# Shaping a nanobody against an ArsR family regulator

A tryptophan sits in a loop of the target, an ArsR family transcriptional regulator from Actinomycetota, near a helical surface that mixes acidic and small nonpolar side chains. This is the site our nanobody faces.

Target sequence: MTTAIAALTDDHCRALAKVAERPRRHDRLVVDLSDDLPGAGATDRGAEALVWLDAHGLASGPSSALGVWQLTSRGRAMLGQVQSRVGGQ

Starting nanobody: QVQLVESGGGSVQAGGSLRLSCAASGTTLSNGIMGWFRQAPGKEREGVAALSVRDGSTYYADSVKGRFTVSLDNAKNTVYLQMNSLKPEDTALYYCAANRFDTRLTLNPRMYAYWGQGTQVTVSA

The two are predicted to dock like this:
Amino acid sequence: MTTAIAALTDDHCRALAKVAERPRRHDRLVVDLSDDLPGAGATDRGAEALVWLDAHGLASGPSSALGVWQLTSRGRAMLGQVQSRVGGQ
Amino acid sequence: QVQLVESGGGSVQAGGSLRLSCAASGTTLSNGIMGWFRQAPGKEREGVAALSVRDGSTYYADSVKGRFTVSLDNAKNTVYLQMNSLKPEDTALYYCAANRFDTRLTLNPRMYAYWGQGTQVTVSA
């Protein structure tokens, strides 16, 4: 994985954390993530962030309506780096 | 992961027809959306058509409405783009793309995680 922590936007970081909290189906995850995103277009931005995580190998989206989102090993490592930098703020 | 392979591109005179195919492998398509995009030299990639895998609903860019039809063959795990009444302006590299998990139709390329390599369509005046 060559994705550096500096390439992550705030939306990406929030999406990583939201995926990590617990398994959720896609529709629920978009809603829950969107509730945490400040500003306009939160639903679209949340959905785009999840697509970005899947495309970059940080999270794995479900292939069916009943499947759940999970972080990959790389996504878990990246989230650890992000959370370490933020210090729980 | 999903692998997408386009075929069916080629050269045709204006007014002609072509059918593009996009075979999906690596997983069975059972949810999400499939899209067709195109990019002409020096231009931004633009959305052409989208299809919901679950319910077969479709959405088209205004520039292709009435001329192009997107469809899905679930048994073959293959999406098609039937292109009729082709114009020189349709000349482009055509890409198939997929999102396995979102069901909202969109022509926004940022909503698609998996992309094919593209197939060239050339329409002569």

Every structure and every effect on binding here comes from computation, with nothing measured in the laboratory. Residues are numbered sequentially along each chain, without an antibody scheme. Each round makes swaps in the incumbent, the best binder so far.

## Round 1

What does Phe101Leu/Asp102Ala, in the binder's CDR3 loop, do?

Result: The variant is far less likely to bind, by the model, and is dropped. Phe101 rests against the target's His26, Val51, Asp54, Gly61, Pro62 and Trp69, while binder Asp102 hydrogen-bonds to His26. With both replaced, no reliable complex emerges, and the blame cannot be divided.

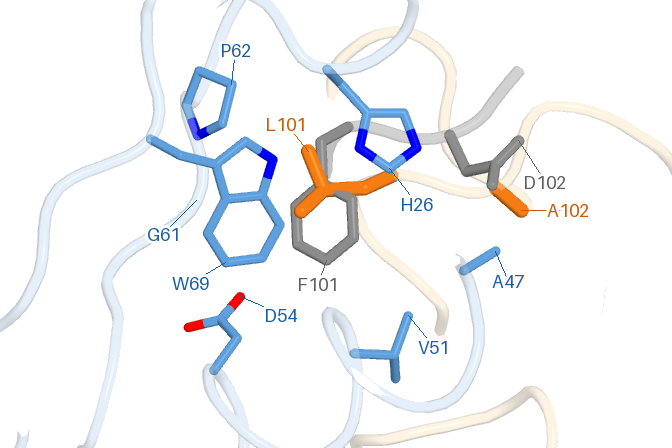
Phe101Leu/Asp102Ala, with old side chains gray, new ones orange, and target residues including His26, Val51 and Trp69 blue. Only one of the repeated predictions is pictured each time, with dashes for its possible hydrogen bonds; a bond that most other predictions lack is treated as absent in the text.

## Round 2

How does Arg100Val, also in CDR3, fare?

Result: Predicted binding is about as likely as before, so the incumbent stays. Arginine forms a salt bridge with target Asp54 and hydrogen-bonds to Ser63 and the Gly61 backbone. Valine simply leans on Ser63, and binder Ala113 leaves target Ala55. The polar bonds apparently add little, perhaps because they replace equally good bonds to water.

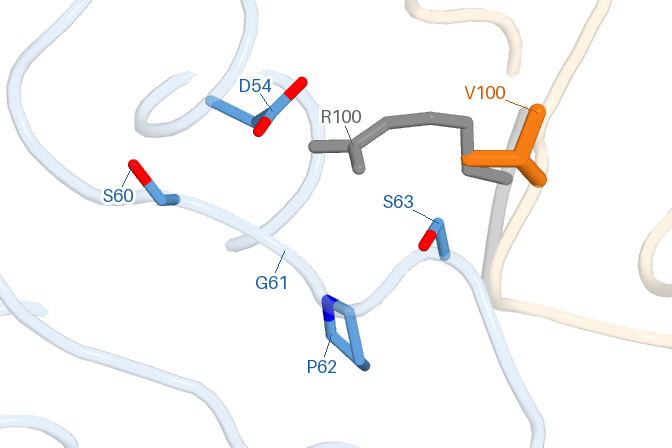
Arg100Val beside target Asp54, Gly61 and Ser63.

## Round 3

What follows from Arg54Ser/Asp102Asn, spanning CDR2 and CDR3?

Result: The model finds this design less likely to bind, and neither swap is kept. Binder Arg54 only grazes target Ala65, and serine finds no lasting partner. Asn102 lacks the aspartate's hydrogen bond to target His26, while binder Arg100 loses its bonds to Gly61 and Ser63. The contacts point toward position 102 without isolating it.

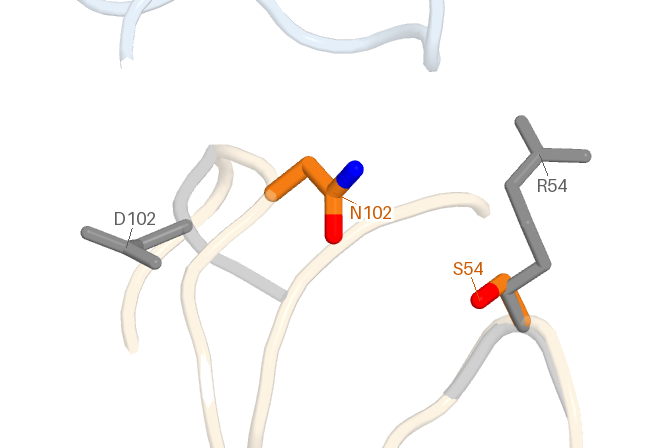
Arg54Ser/Asp102Asn, with the old binder superimposed on the new pose.

## Round 4

What about Ser30Gln/Arg100Ile, in CDR1 and CDR3?

Result: The pair is more likely to bind, by the model, and becomes the incumbent. Gln30 gives up serine's hydrogen bond to the target's Ser63 backbone and merely brushes Ser63 and Ser64. Ile100 trades arginine's polar bonds for packing against Ser63, and binder Ala113 eases away from target Ala55. These contacts do not explain the gain, and neither swap earns sole credit.

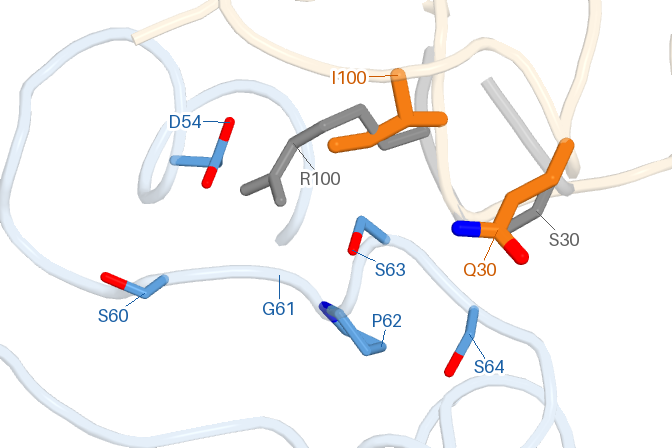
Ser30Gln/Arg100Ile near target Asp54 and Ser60 through Ser64.

## Round 5

What happens with Phe101Gly?

Result: Binding becomes far less likely in the model, so phenylalanine stays. Glycine removes the ring lying among target His26, Val51, Pro62 and Trp69, and the binder can no longer be placed with confidence. Since this swap comes alone, it suggests that the ring anchors the interface.

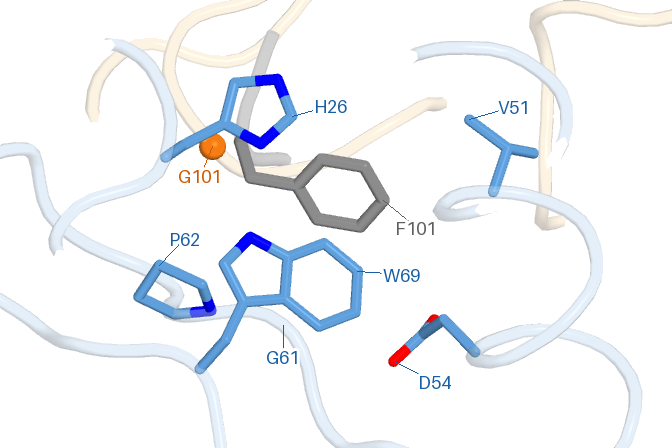
Phe101Gly overlaid on the earlier pose, among target His26, Val51 and Trp69.

## Round 6

Does Ala113Arg, late in CDR3, change the picture?

Result: The computed likelihood of binding hardly moves, and alanine remains. Where alanine skims target Val51, Asp54 and Ala55, arginine presses against them and forms a salt bridge with Asp54. However, binder Met111 loses Val51 and binder Tyr114 loses its hydrogen bond to Asp54, so gains and losses plausibly cancel.

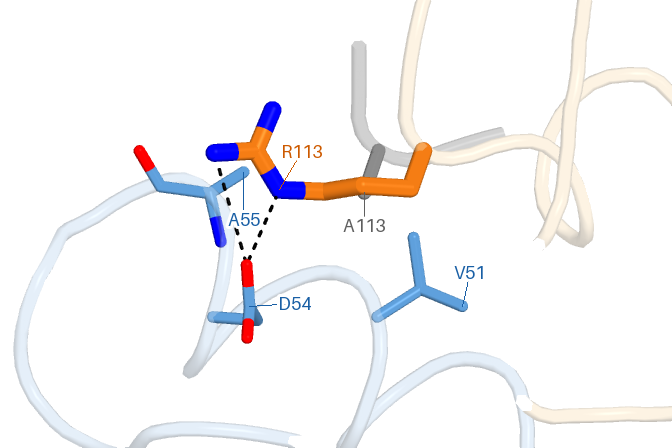
Ala113Arg beside target Val51, Asp54 and Ala55.

## Round 7

How does CDR3 take Asn108Lys/Arg110Tyr?

Result: By the model, the variant is much less likely to bind, and it is set aside. Asn108 hydrogen-bonds to target Glu48, and Arg110 lies against the same glutamate. Lysine might seem a natural partner for that acid, yet the double swap yields no dependable pose. Either change could be responsible.

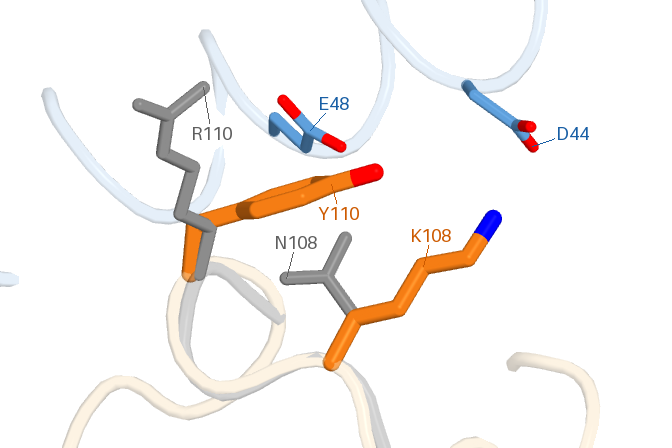
Asn108Lys/Arg110Tyr overlaid on the earlier pose, near target Asp44 and Glu48.

## Round 8

What comes of Tyr112Ser in CDR3?

Result: The design is predicted to be far less likely to bind, so tyrosine is retained. Tyr112 scarcely reaches target Val51, yet with serine the model settles on no convincing complex. So faint a contact cannot explain the loss. The tyrosine may instead support the shape of CDR3.

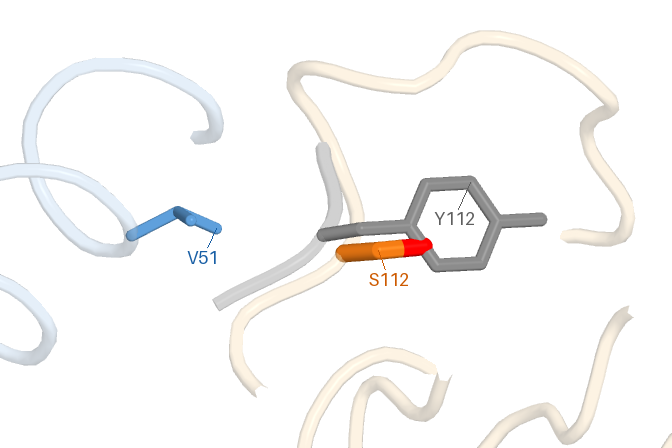
Tyr112Ser beside target Val51.

## Round 9

Where does Arg54Tyr/Tyr112Ile lead?

Result: Modelled binding is far less likely, and the incumbent stands. Binder Tyr54 makes no persistent contact, where arginine brushed target Ala65. Ile112 grazes target Val51 as tyrosine did, but neighbouring binder Met111 slips off that valine. This fits a shaping role for Tyr112, although the other swap may contribute.

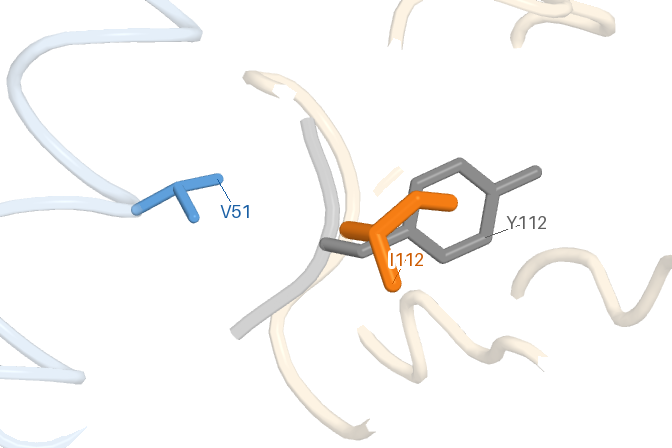
Tyr112Ile beside target Val51.

## Round 10

And Tyr112Lys on its own?

Result: This variant too is far less likely to bind, by the model, and is discarded. The light touch on target Val51 gives way to an uncertain placement of the whole binder. Small, branched and charged replacements have all accompanied large losses, suggesting that the loop depends on tyrosine's ring.

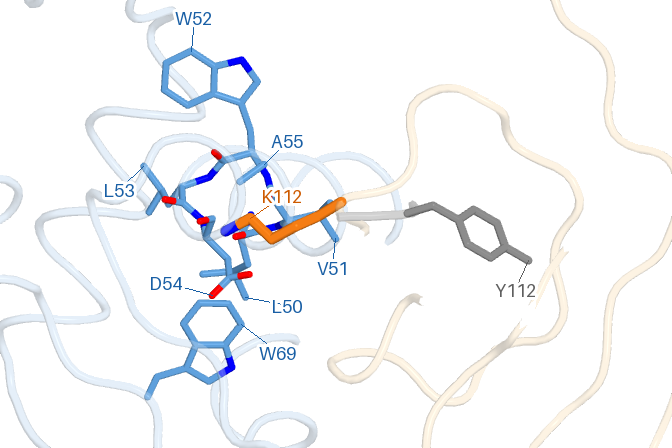
Tyr112Lys overlaid on the earlier pose, near target Leu50 through Ala55 and Trp69.

## Round 11

What does Arg54Pro do in CDR2?

Result: The model makes it more likely to bind, and proline joins the incumbent. Arginine's glancing contact with target Ala65 disappears, and nothing steady replaces it, so the contacts leave the gain unexplained. Proline restricts the backbone and might hold CDR2 in a useful shape.

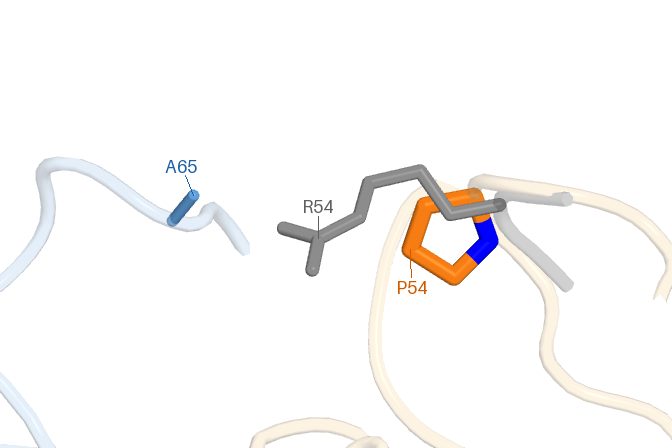
Arg54Pro near target Ala65.

## Round 12

How does Phe101Arg compare?

Result: It is far less likely to bind, according to the model, and is not carried forward. Phenylalanine's packing around target Val51, Pro62 and Trp69 gives way to no trustworthy pose. Although target Asp54 is nearby, a flexible, charged side chain seems a poor substitute for a ring against these nonpolar surfaces.

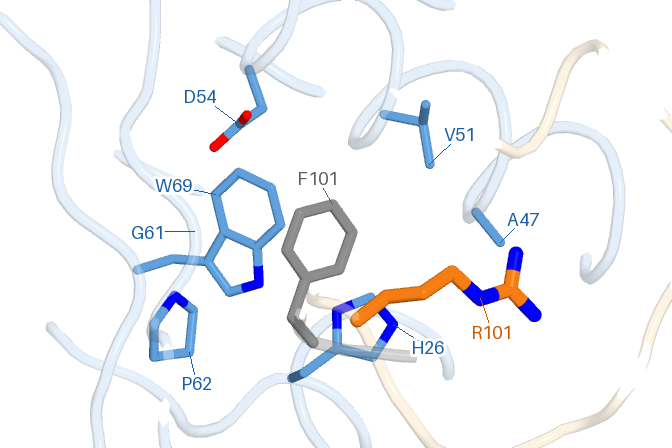
Phe101Arg overlaid on the earlier pose, among target Val51, Asp54 and Trp69.

## Round 13

What is the effect of Phe101Tyr?

Result: Binding is more likely, by the model, making this the incumbent. Tyrosine preserves the ring's packing and adds a hydrogen bond to target Asp54. Binder Ala113 and Tyr114 also settle against that aspartate. The hydroxyl probably helps by serving a polar neighbour without sacrificing the aromatic fit.

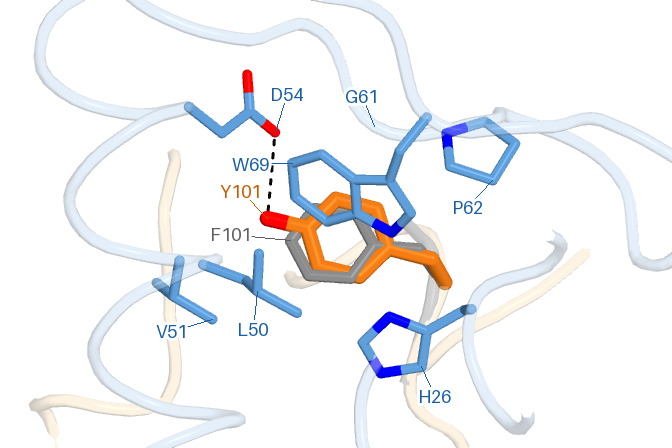
Phe101Tyr among target His26, Val51, Asp54 and Trp69.

## Round 14

What does Arg104Pro/Ala113Gly bring to CDR3?

Result: The computed chance of binding falls steeply, and both swaps are rejected. Proline forfeits arginine's salt bridge with target Asp44. Alanine's packing against target Asp54 and Ala55 dwindles to faint glycine contacts with Val51 and Ala55. Binder Ile100 and Tyr101 also lose target Pro62, and binder Gln30 loses Ser64, hinting at a wider shift that either swap could cause.

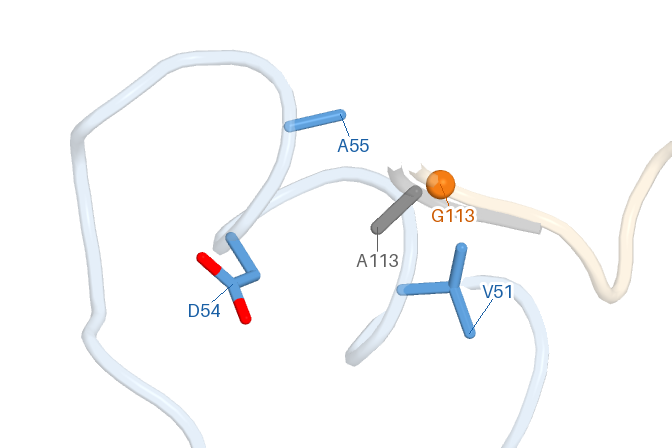
Ala113Gly beside target Val51, Asp54 and Ala55.

## Round 15

How does Asn31Phe play out in CDR1?

Result: The variant is less likely to bind in the model, so asparagine stays. Phenylalanine keeps the contact with target Ser64 and extends to Ala65, but binder Gln30 loses Ser64 and binder Met111 loses Val51. The added bulk may nudge the nanobody out of position.

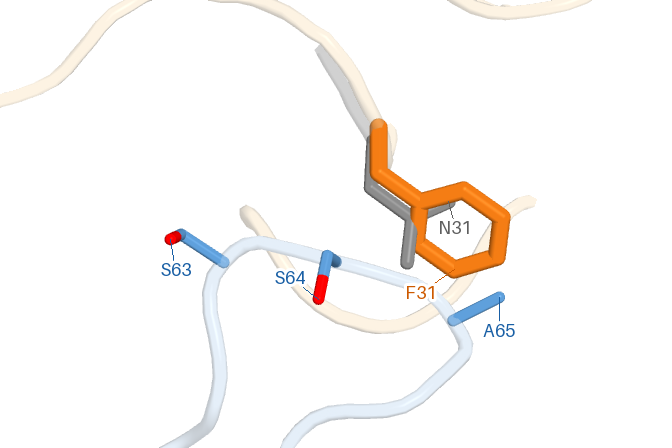
Asn31Phe beside target Ser63, Ser64 and Ala65.

## Round 16

What about Tyr101Trp/Met111Tyr, both in CDR3?

Result: By the model, the pair is far less likely to bind, and the incumbent holds. Trp101 meets the same target residues but hydrogen-bonds to the Pro62 backbone instead of Asp54. Tyr111 keeps methionine's contacts with target Ala47 and Glu48, abandons Val51 and bonds to Asp44. Binder Gln30, Ile100 and Ala113 each lose some packing. Crowding is plausible, though neither swap is tested alone.

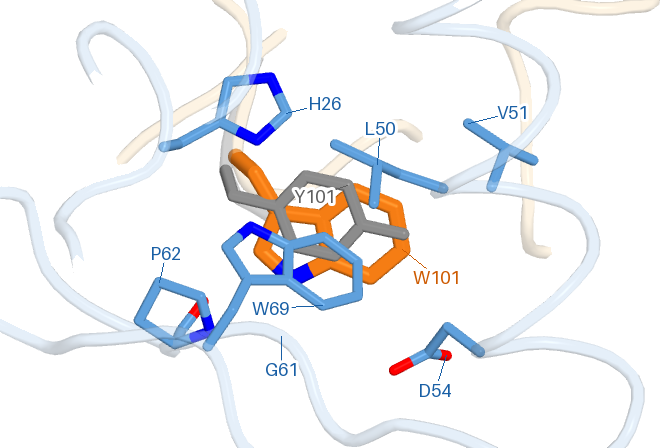
Tyr101Trp among target Asp54, Pro62 and Trp69.

## Round 17

What does Asp102Asn do by itself?

Result: It leaves the design less likely to bind, by the model, so aspartate is kept. Asparagine bonds to target His26 through the backbone and engages target Asp27, but packing against His26 goes. Binder Gln30 also loses target Ser64, and Tyr101 loses Pro62. Together with round 3, this suggests that the histidine prefers a carboxylate to a neutral amide.

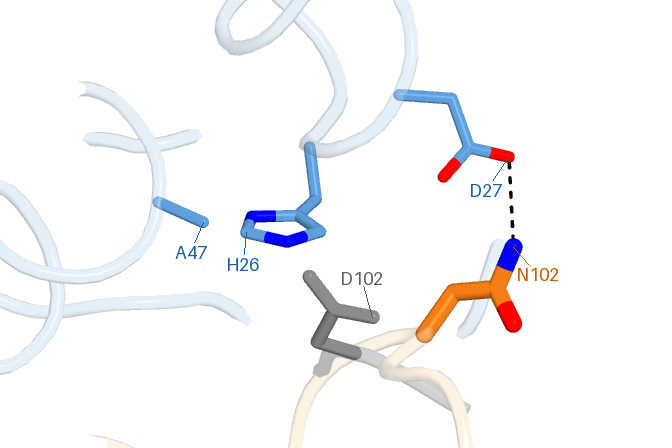
Asp102Asn near target His26, Asp27 and Ala47.

## Round 18

How does Gln30Lys fare in CDR1?

Result: The model finds it about equally likely to bind, and glutamine remains. In the incumbent, Gln30 lies against target Ser63 and Ser64, whereas lysine only skims Ser63. That packing appears to contribute little.

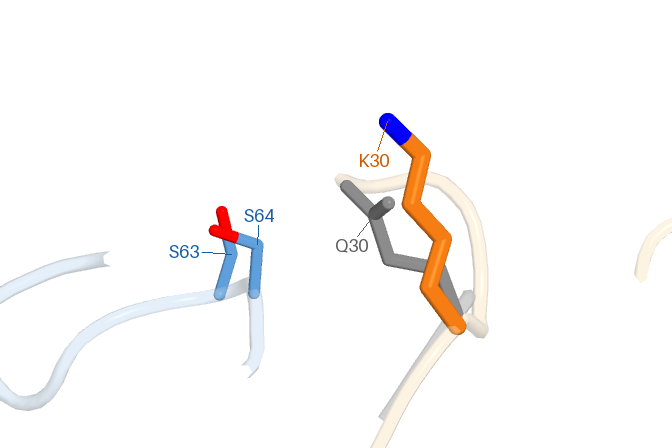
Gln30Lys beside target Ser63 and Ser64.

## What this target wants

The best design carries Ser30Gln/Arg54Pro/Arg100Ile/Phe101Tyr and is far more likely to bind than the starting nanobody, by the model, with a confidently predicted interface.

Final sequence: QVQLVESGGGSVQAGGSLRLSCAASGTTLQNGIMGWFRQAPGKEREGVAALSVPDGSTYYADSVKGRFTVSLDNAKNTVYLQMNSLKPEDTALYYCAANIYDTRLTLNPRMYAYWGQGTQVTVSA

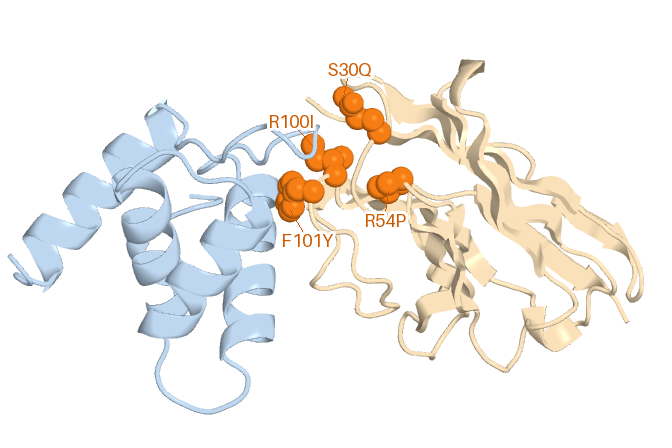
The whole final complex, with the target pale blue, the binder pale orange and side chains that differ from the start as orange spheres.

The predictions favor an interface carried by CDR3 and centred on an aromatic ring at binder position 101. Tyrosine does best, fitting among target His26, Val51, Pro62 and Trp69 while hydrogen-bonding to Asp54. Beside it, they favor aspartate at 102, facing His26, and they call for tyrosine at 112 despite its slight contact.

Along the target's helix, the favored binder pairs Arg104 with Asp44, Asn108 and Arg110 with Glu48, Met111 with Ala47 and Val51, and Tyr114 with Asp54, though none of these binder residues is tested alone. Proline is preferred at binder position 54. Positions 30, 100 and 113 are more forgiving, and a branched nonpolar side chain suffices at 100.

The predictions argue against nonaromatic residues at 101 or 112, a neutral residue at 102 and phenylalanine at 31. They also disfavor enlarging 101 and 111 together, replacing both partners of target Glu48 at 108 and 110, and combining proline at 104 with glycine at 113. Any new contact has to be weighed against those it displaces.